Interface mutations in an antibody Fv directed at a bacterial acyl carrier protein

The target was a bacterial acyl carrier protein, one of a family of small proteins that shuttle acyl groups between enzymes. The site combined a largely hydrophobic helical surface with an adjoining acidic loop.

Target sequence: MTNSQDIAQRVRQVLAQQARLSHDALTLDDTADLYQAGMTSHASVNVMLALEAEFDVEFPDHMLTRAVFASISAITAAVARLTDA

Starting Fv sequences: VH: QVQLQQSGPRLVRPSQTLSLTCAISGDSVSTTGAGWSWIRQSPSRGLEWLGRTFYLFFWSNDYAVSVKSRITVNPDTSRNQFTLQLNSVTPEDTALYYCARRDSGISRRGGLVLGYWGQGTLVTVSS VL: QSALTQPASVSGSPGQSITISCTGTSSDIGNSKGINWYQQHPDKAPKVLLYEVSKRPSGVSSRFSGSKSGNTASLTISGLQAEDQADYHCSSGDPYENLVFGGGTKLTVL

The two are predicted to dock like this:
């Protein structure tokens, strides 16, 4: 399992617990729009906090955008960048 | 450089609504991750955080349980300010009221740190 | 009642060290990283003194230090000076939930 695949799987686990999706986060396409899949604005904050705890990172303010949190792939890329530093 | 300037009445009658305004200079009320709080202080209760408004993905509010049924904190992006409304006041709401901004130079993982404060407004609730 | 308990007053002489306690629940103190201290001089707004238990903002003297043991956080002021005479407030809370303060401690420098 690559580092990116490991991050994506852990991201899926966080989403399954926090995002209140209408679809199963474990099987959702990595590029699917999470807000269209049911992630509310309130759930987005909970997802952010759970990701910070899971990966022991803090998202900088400029990453706290709909674009970054709109898909598993975008979240994975952001987390990968924060953990690679 | 961030400065907070408070305004509002100093005397409010019981059962009325206490309304205060906090004008912001050197920043925007809609700055992502900034938190805009109201705090009050009295000799009997010390400092008491009342609530806040903030923009992070969307506008959100958090209110202290003790006042949650009576409080509203609103941003006003057109005037670059935020307001406090506290309904149905009693003499126990008499206090020195402060507005404050989160210190964004400090990590969010360390909790809410209030780095910028207004000058304070003493509000008396009395007949 | 304040959610966090502080002594109402403490006193010390110039040059001494003093400690101010802040006690709460495990959720407010024991398991919290967001424990902060504010210094407030008369007729002034509070000023951040310490954050995240023990970290100092730029410009705050190293005479101020913080620690936590169990459900008690502590502010220690070493080399006490006359200008340290003020009220001291502890606080705890997550960045997106409630913030709670202690009742405050008046420090008198004798």
């Amino acid at each position: 399992m690559t580092n990116s695949q490991d991050i994506a799987q852990r991201v899926r686990q966080v989403l399954a617990q926090q995002a209140r999706l209408s679809h199963d986060a474990l099987t959702l396409d990595d590029t699917a729009d999470l807000y269209q899949a049911g992630m509310t604005s309130h759930a987005s904050v909970n997802v952010m906090l759970a990701l910070e705890a899971e990966f022991d990172v803090e998202f900088p303010d400029h990453m706290l955008t709909r674009a970054v949190f709109a898909s598993i792939s975008a979240i994975t890329a952001a987390v990968a960048r924060l953990t690679d530093a | 450089q961030v400065q907070l300037q408070q305004s509002g009445p100093r005397l409010v009658r019981p059962s009325q609504t206490l309304s205060l305004t906090c004008a912001i200079s050197g920043d925007s009320v809609s700055t992502t991750g900034a938190g805009w709080s109201w705090i009050r202080q009295s000799p009997s209760r010390g400092l008491e955080w009342l609530g806040r408004t903030f923009y992070l993905f969307f506008w959100s509010n958090d209110y202290a349980v003790s006042v949650k049924s009576r409080i509203t904190v609103n941003p006003d992006t057109s005037r670059n300010q935020f307001t406090l409304q506290l309904n149905s006041v009693t003499p126990e709401d008499t206090a020195l009221y402060y507005c404050a901004r989160r210190d964004s130079g400090i990590s969010r993982r360390g909790g809410l740190v209030l780095g910028y404060w207004g000058q304070g407004t003493l509000v008396t609730v009395s007949s | 009642q304040s959610a966090l308990t502080q002594p109402a007053s403490v006193s010390g002489s110039p040059g001494q060290s003093i400690t101010i306690s802040c006690t709460g629940t495990s959720s407010d103190i024991g398991n919290s990283k967001g424990i902060n201290w504010y210094q407030q001089h008369p007729d002034k707004a509070p000023k951040v003194l310490l954050y995240e238990v023990s970290k100092r903002p730029s410009g705050v003297s190293s005479r101020f230090s913080g620690s936590k043991s169990g459900n008690t956080a502590s502010l220690t002021i070493s080399g006490l000076q006359a200008e340290d005479q003020a009220d001291y407030h502890c606080s705890s809370g997550d960045p997106y939930e409630n913030l709670v303060f202690g009742g405050g401690t008046k420090l008198t420098v004798l």

All structures and outcomes here were computed, and none was measured in an experiment. Heavy- and light-chain residues carry the prefixes H: and L:, and target residues carry none. Numbering runs sequentially along each chain rather than following an antibody scheme.

In the starting model, H:Leu56, H:Phe57 and H:Phe58 of CDR-H2 covered a patch formed by Ser41, Ser44, Met48, Leu64, Thr65 and Phe69, while L:Tyr96 of CDR-L3 lay against Val45, Met48 and Leu49. In CDR-H3, H:Ser107, H:Arg108 and H:Arg109 engaged the acidic residues Glu52, Asp56 and Glu58. Each mutant was made from and compared with the baseline, meaning the best design up to that point.

(1) The mutant combining H:Phe57Leu and H:Arg108Tyr ranked far lower than the starting design. The phenylalanine had rested against Ser44, Leu64, Thr65 and Phe69, and the arginine had formed salt bridges with Glu52 and Glu58. No reliable pose was obtained for the mutant. Loss of the ring, the positive charge or both could have been responsible.

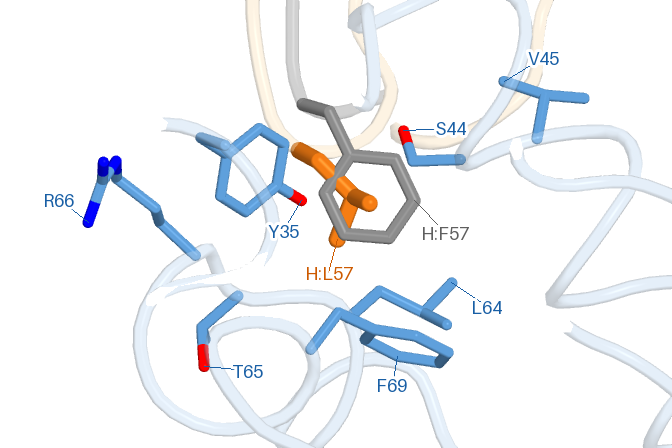
H:Phe57Leu, with the old side chain in gray, the new one in orange and target residues, including Ser44, Leu64, Thr65 and Phe69, in blue. In every panel, a dashed line is a polar contact in that particular model; a bond that most other predictions lack is treated as absent in the text.

(2) With H:Leu56Phe, H:Arg108His and L:Tyr96Phe, computed binding went down sharply. H:Leu56 and L:Tyr96 had both contacted Met48, but the mutant could not be placed with confidence. Histidine, shorter than arginine and mostly uncharged, was unlikely to preserve the salt bridges to Glu52 and Glu58, although its share of the loss was not isolated.

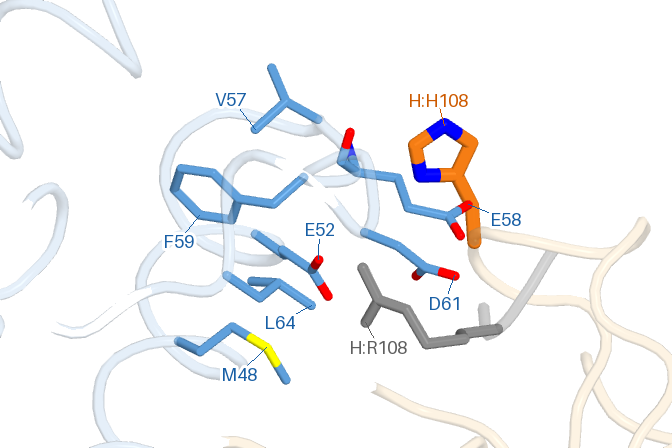
H:Arg108His laid onto the baseline pose, near Glu52, Glu58 and Phe59.

(3) H:Thr32Gln together with L:Tyr96Glu had a strongly negative predicted effect. H:Thr32, in CDR-H1, had only grazed Asp61 and Leu64, whereas the tyrosine had covered Val45, Met48 and Leu49. The new pose was too uncertain to assign contacts. Placing a carboxylate against those nonpolar side chains was a plausible cause, though the glutamine may also have contributed.

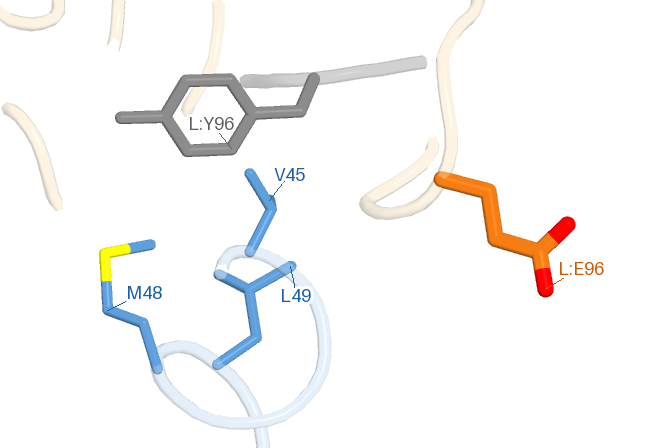
L:Tyr96Glu laid onto the baseline pose, with Val45, Met48 and Leu49.

(4) H:Phe57Leu alone lowered predicted affinity, and the starting design remained the baseline. Again the complex had no dependable pose. Leucine is hydrophobic too, so the patch around Leu64 and Phe69 appeared to need the size or flat face of the ring. The larger drop in mutant 1 suggested that H:Arg108Tyr had imposed a further cost there.

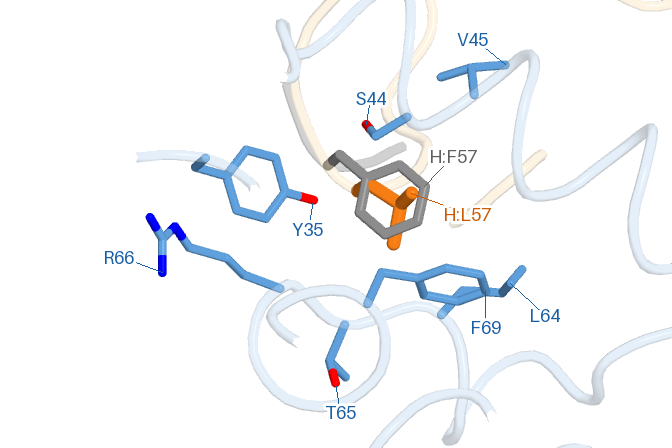
H:Phe57Leu among target residues including Tyr35, Ser44, Leu64 and Phe69.

(5) On introduction of H:Thr32Val, H:Leu56Gln and H:Ser60His, the modelled interface improved, and this mutant became the baseline. Valine, which has a methyl in place of the threonine hydroxyl, packed against Leu64. The glutamine kept Leu64 but gave up Met48, and the CDR-H2 histidine lightly brushed Val45. Elsewhere, H:Phe57 reached Met48 and H:Arg102 gained a salt bridge with Asp61. This comparison alone could not divide the credit.

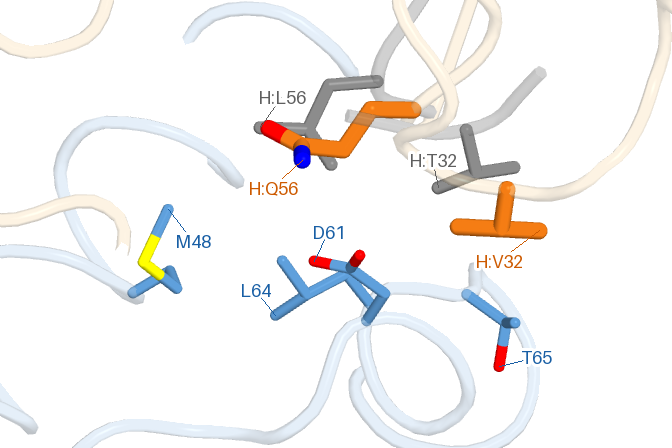
H:Leu56Gln and H:Thr32Val, with Met48, Asp61, Leu64 and Thr65.

(6) Predicted affinity for the H:Val32His and H:Ser104Asn mutant was much lower. The valine had sat against Leu64, and the CDR-H3 serine had made only marginal contact with Asp61. A bulkier, polar ring may have fitted poorly beside Leu64, but the mutant had no trustworthy pose and neither mutation was examined alone.

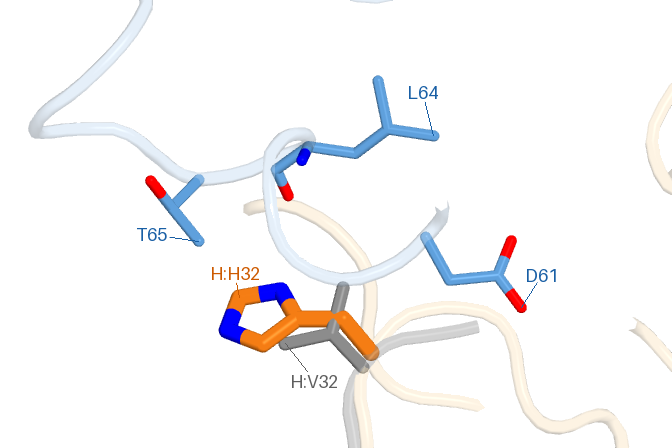
H:Val32His laid onto the baseline pose, beside Asp61, Leu64 and Thr65.

(7) The single reversion H:Val32Thr ranked far lower. The packing on Leu64 could no longer be assessed, because the whole pose became uncertain. Since the two side chains are almost the same size, the result pointed to a preference for a nonpolar group there. Threonine had supported a pose in the starting design, so the severity probably depended on the other mutations present.

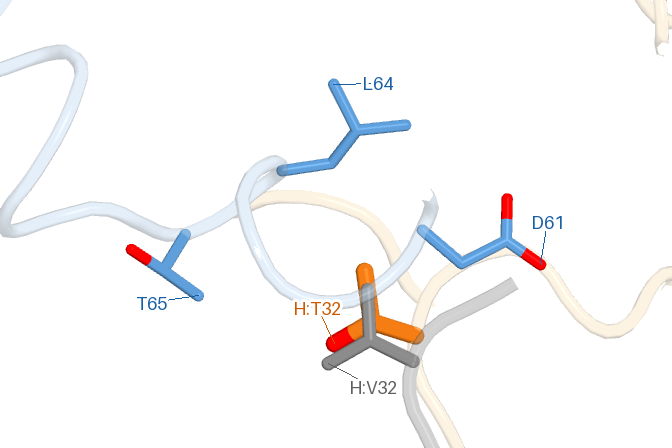
H:Val32Thr, with Asp61, Leu64 and Thr65.

(8) With H:Val32Ile, H:Gln56Leu and H:His60Ser, the modelled interface deteriorated. Isoleucine and leucine both contacted Leu64, as their predecessors had. Serine lacked the light contact of histidine with Val45, and L:Tyr96 also lost that residue. Poorer coverage of Val45 was one possible explanation.

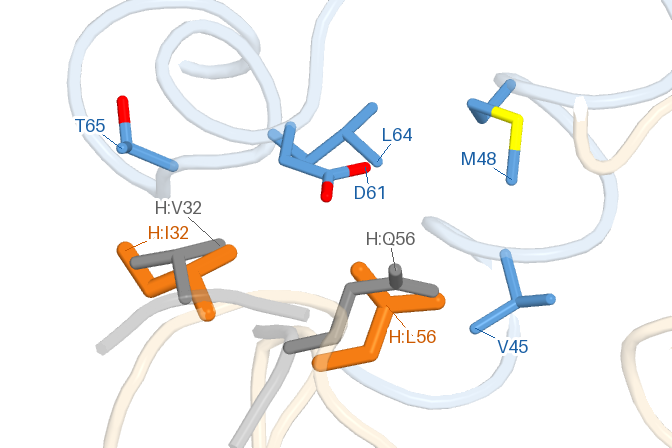
H:Val32Ile and H:Gln56Leu, near Val45, Met48 and Leu64.

(9) H:Leu112Gln, in CDR-H3, had a negative predicted effect. Neither side chain contacted the target consistently, yet the interface shifted. The H:Arg102 salt bridge with Asp61 disappeared, as did the contacts of H:Phe57 with Met48 and H:Phe58 with His42. New contacts with Tyr35, Ser41 and Val57 evidently did not compensate. The leucine may have acted indirectly, by supporting the shape of its loop.

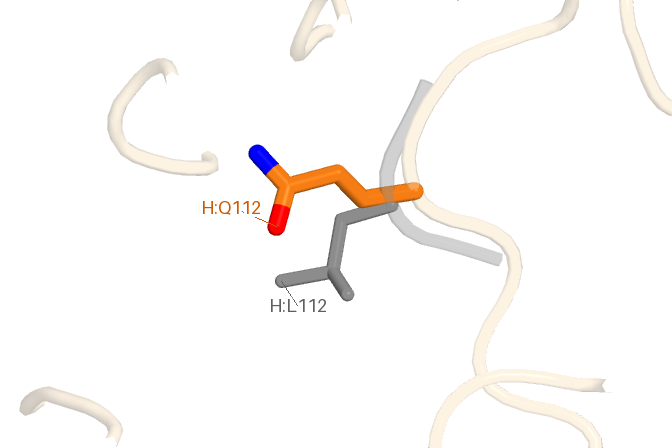
H:Leu112Gln, with the baseline binder laid onto the mutant pose and no target residue close enough to be drawn.

(10) Combining H:Phe58Glu, H:Arg109Thr and L:Tyr96Ala sent computed binding steeply down. In the baseline, H:Phe58 had lain on Ser41 and His42, H:Arg109 had paired with Asp56, and L:Tyr96 had covered the helix around Met48. No credible placement emerged for the mutant. It had lost aromatic surface and become more negative opposite an acidic site, either of which could have mattered.

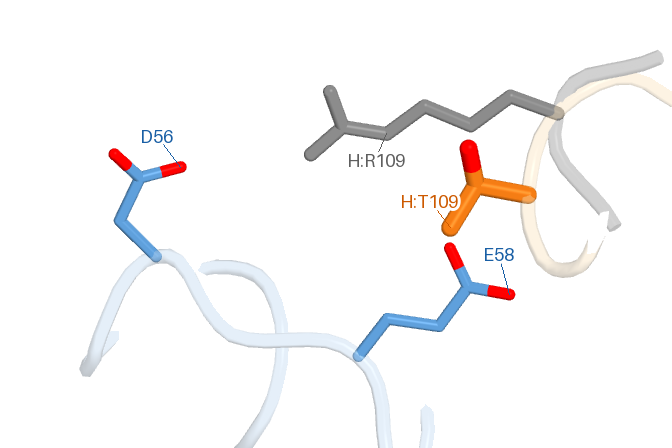
H:Arg109Thr laid onto the baseline pose, with Asp56 and Glu58.

(11) H:Phe58Gly raised predicted affinity and was carried into the baseline. Glycine retained only a faint contact with Ser41, where the ring had covered Ser41 and His42. Its neighbours, however, gained contacts: H:Phe57 and H:His60 both packed against Ser41, and H:Phe57 formed a backbone hydrogen bond with Arg66. Reduced bulk or greater backbone freedom probably allowed CDR-H2 to settle more closely.

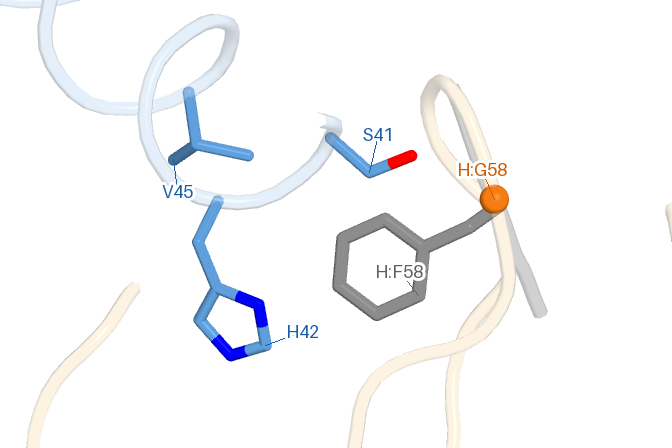
H:Phe58Gly, with Ser41, His42 and Val45.

(12) The mutant bearing H:Gln56Leu, H:His60Phe and H:Ser104Pro ranked lower. The contacts did not readily explain this. Leucine added Val45 and Met48, phenylalanine matched histidine on Ser41, His42 and Val45, and proline lost only a glancing contact with Asp61. Proline may have constrained CDR-H3, or the polar character of histidine may have been useful.

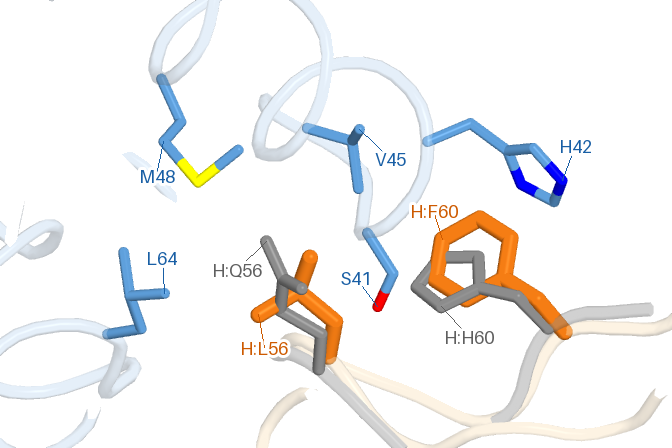
H:His60Phe and H:Gln56Leu, with Ser41, His42, Val45, Met48 and Leu64.

(13) For H:Phe57Gln with H:Arg109His, computed binding went down. Glutamine hydrogen-bonded to Tyr35 and still touched Leu64, Thr65 and Phe69, but lacked the reach of the ring across Ser41, Ser44, Val45 and Met48. Histidine hydrogen-bonded to Glu52, whereas arginine had bonded to Asp56 and the Val57 backbone. The new polar contacts apparently did not repay the lost packing and salt bridge.

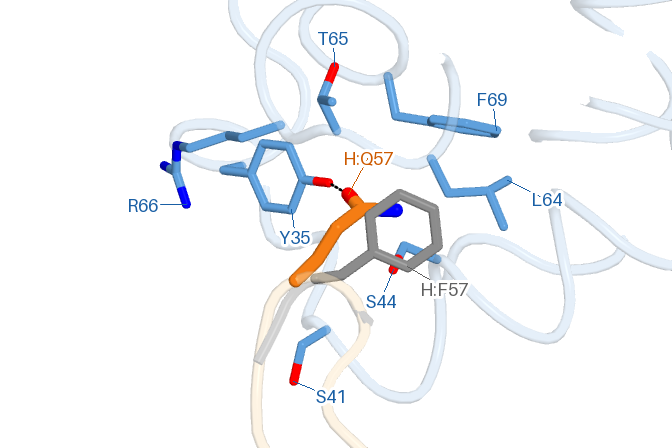
H:Phe57Gln among target residues including Tyr35, Leu64, Arg66 and Phe69.

(14) The predicted effect of H:Gln56Leu with L:Asp94Pro was positive, and both mutations entered the baseline. Leucine kept Leu64 and added Val45, a reasonable match for that nonpolar surface. Neither aspartate nor proline had a persistent target contact, but the exchange may have stiffened CDR-L3 or eased charge repulsion. The leucine had also been present in the lower-ranking mutants 8 and 12, and its own contribution remained unresolved.

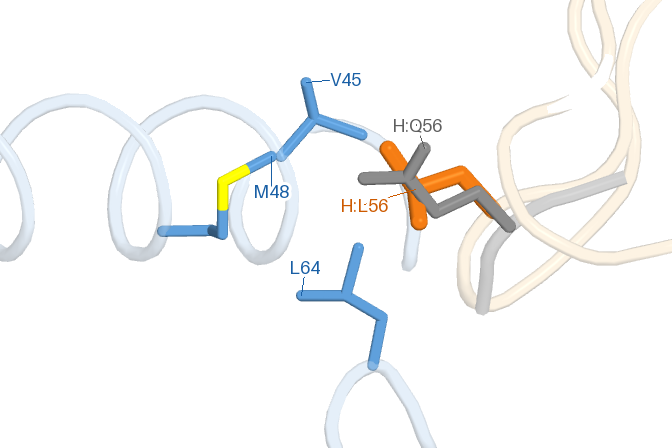
H:Gln56Leu, with Val45, Met48 and Leu64.

(15) H:Gly58Gln and H:His60Thr made the modelled interface deteriorate markedly. Glutamine packed against Ser41, but threonine kept none of the histidine contacts with Ser41, His42 and Val45, and H:Phe57 lost Met48. Restored bulk at one position and a shorter side chain at the other could each have disturbed the seating of CDR-H2.

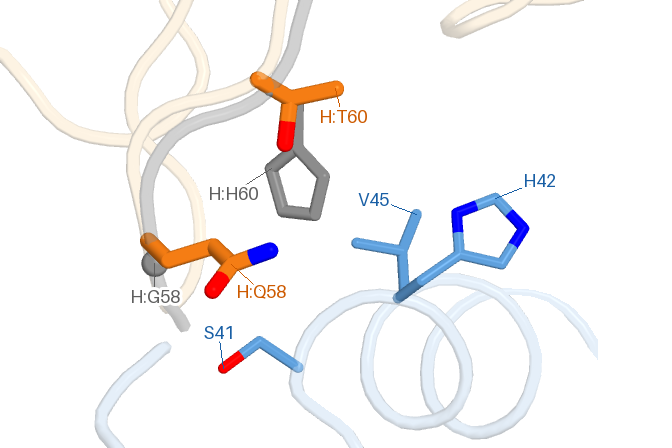
H:His60Thr and H:Gly58Gln, with Ser41, His42 and Val45.

(16) With H:Val32Phe and H:Arg108Trp, predicted affinity was far lower. Phenylalanine still contacted Leu64. Tryptophan retained only Met48, losing the salt bridge to Glu52 and the hydrogen bonds to Glu58 and Phe59. H:Arg109 switched from Asp56 to Glu52 and Glu58, and L:Tyr96 lost Met48. Disruption of the charged network was a likely cause, though the added bulk in CDR-H1 could not be excluded.

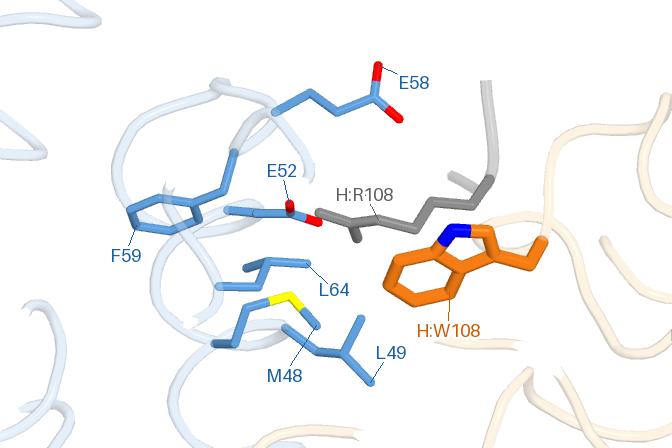
H:Arg108Trp, near Met48, Glu52, Glu58 and Phe59.

(17) H:Val32Ile left computed binding essentially unchanged, and valine was retained. Both side chains packed against Leu64, suggesting that the extra carbon was accommodated without benefit. The decline in mutant 8 therefore more probably arose from its other mutations, although the backgrounds differed.

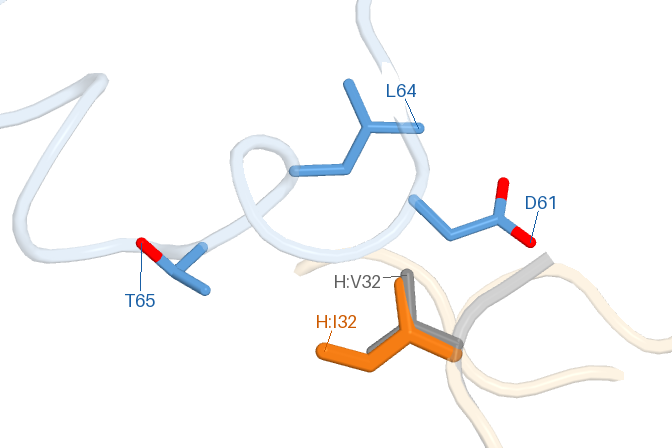
H:Val32Ile, with Asp61, Leu64 and Thr65.

The best design overall was mutant 14, which ranked far higher than the starting design and had a confidently predicted interface. It differed from the start by H:Thr32Val, H:Phe58Gly, H:Ser60His and L:Asp94Pro, with H:Leu56 having been replaced and later restored.

Final Fv sequences: VH: QVQLQQSGPRLVRPSQTLSLTCAISGDSVSTVGAGWSWIRQSPSRGLEWLGRTFYLFGWHNDYAVSVKSRITVNPDTSRNQFTLQLNSVTPEDTALYYCARRDSGISRRGGLVLGYWGQGTLVTVSS VL: QSALTQPASVSGSPGQSITISCTGTSSDIGNSKGINWYQQHPDKAPKVLLYEVSKRPSGVSSRFSGSKSGNTASLTISGLQAEDQADYHCSSGPPYENLVFGGGTKLTVL

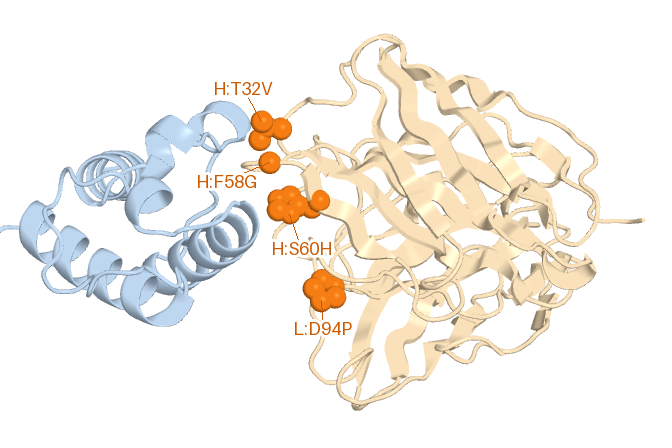
The whole final complex, with the target in pale blue, the binder in pale orange and the side chains that differ from the start as orange spheres.

On the helical surface, the predictions favored an aromatic ring, H:Phe57, spanning the patch from Ser41 to Phe69, and a compact aliphatic residue, H:Val32 or H:Ile32, against Leu64. They also favored H:Gly58 over a bulky ring, apparently because it let its neighbours approach the target. H:Leu56, H:His60 and L:Tyr96 completed the cover around Val45, although these positions were only ever changed in combination with others.

At the acidic loop, the predictions favored long, positively charged side chains, with H:Arg108 engaging Glu52, Glu58 and the Phe59 backbone and H:Arg109 pairing with Asp56, beside a hydrogen bond from H:Ser107 to Glu58. Every mutant that replaced either arginine ranked lower, though each carried other mutations. The predictions also weighed against removing the ring of H:Phe57, putting a polar residue in place of H:Val32, and making H:Leu112 polar, even though it had no consistent contact with the target.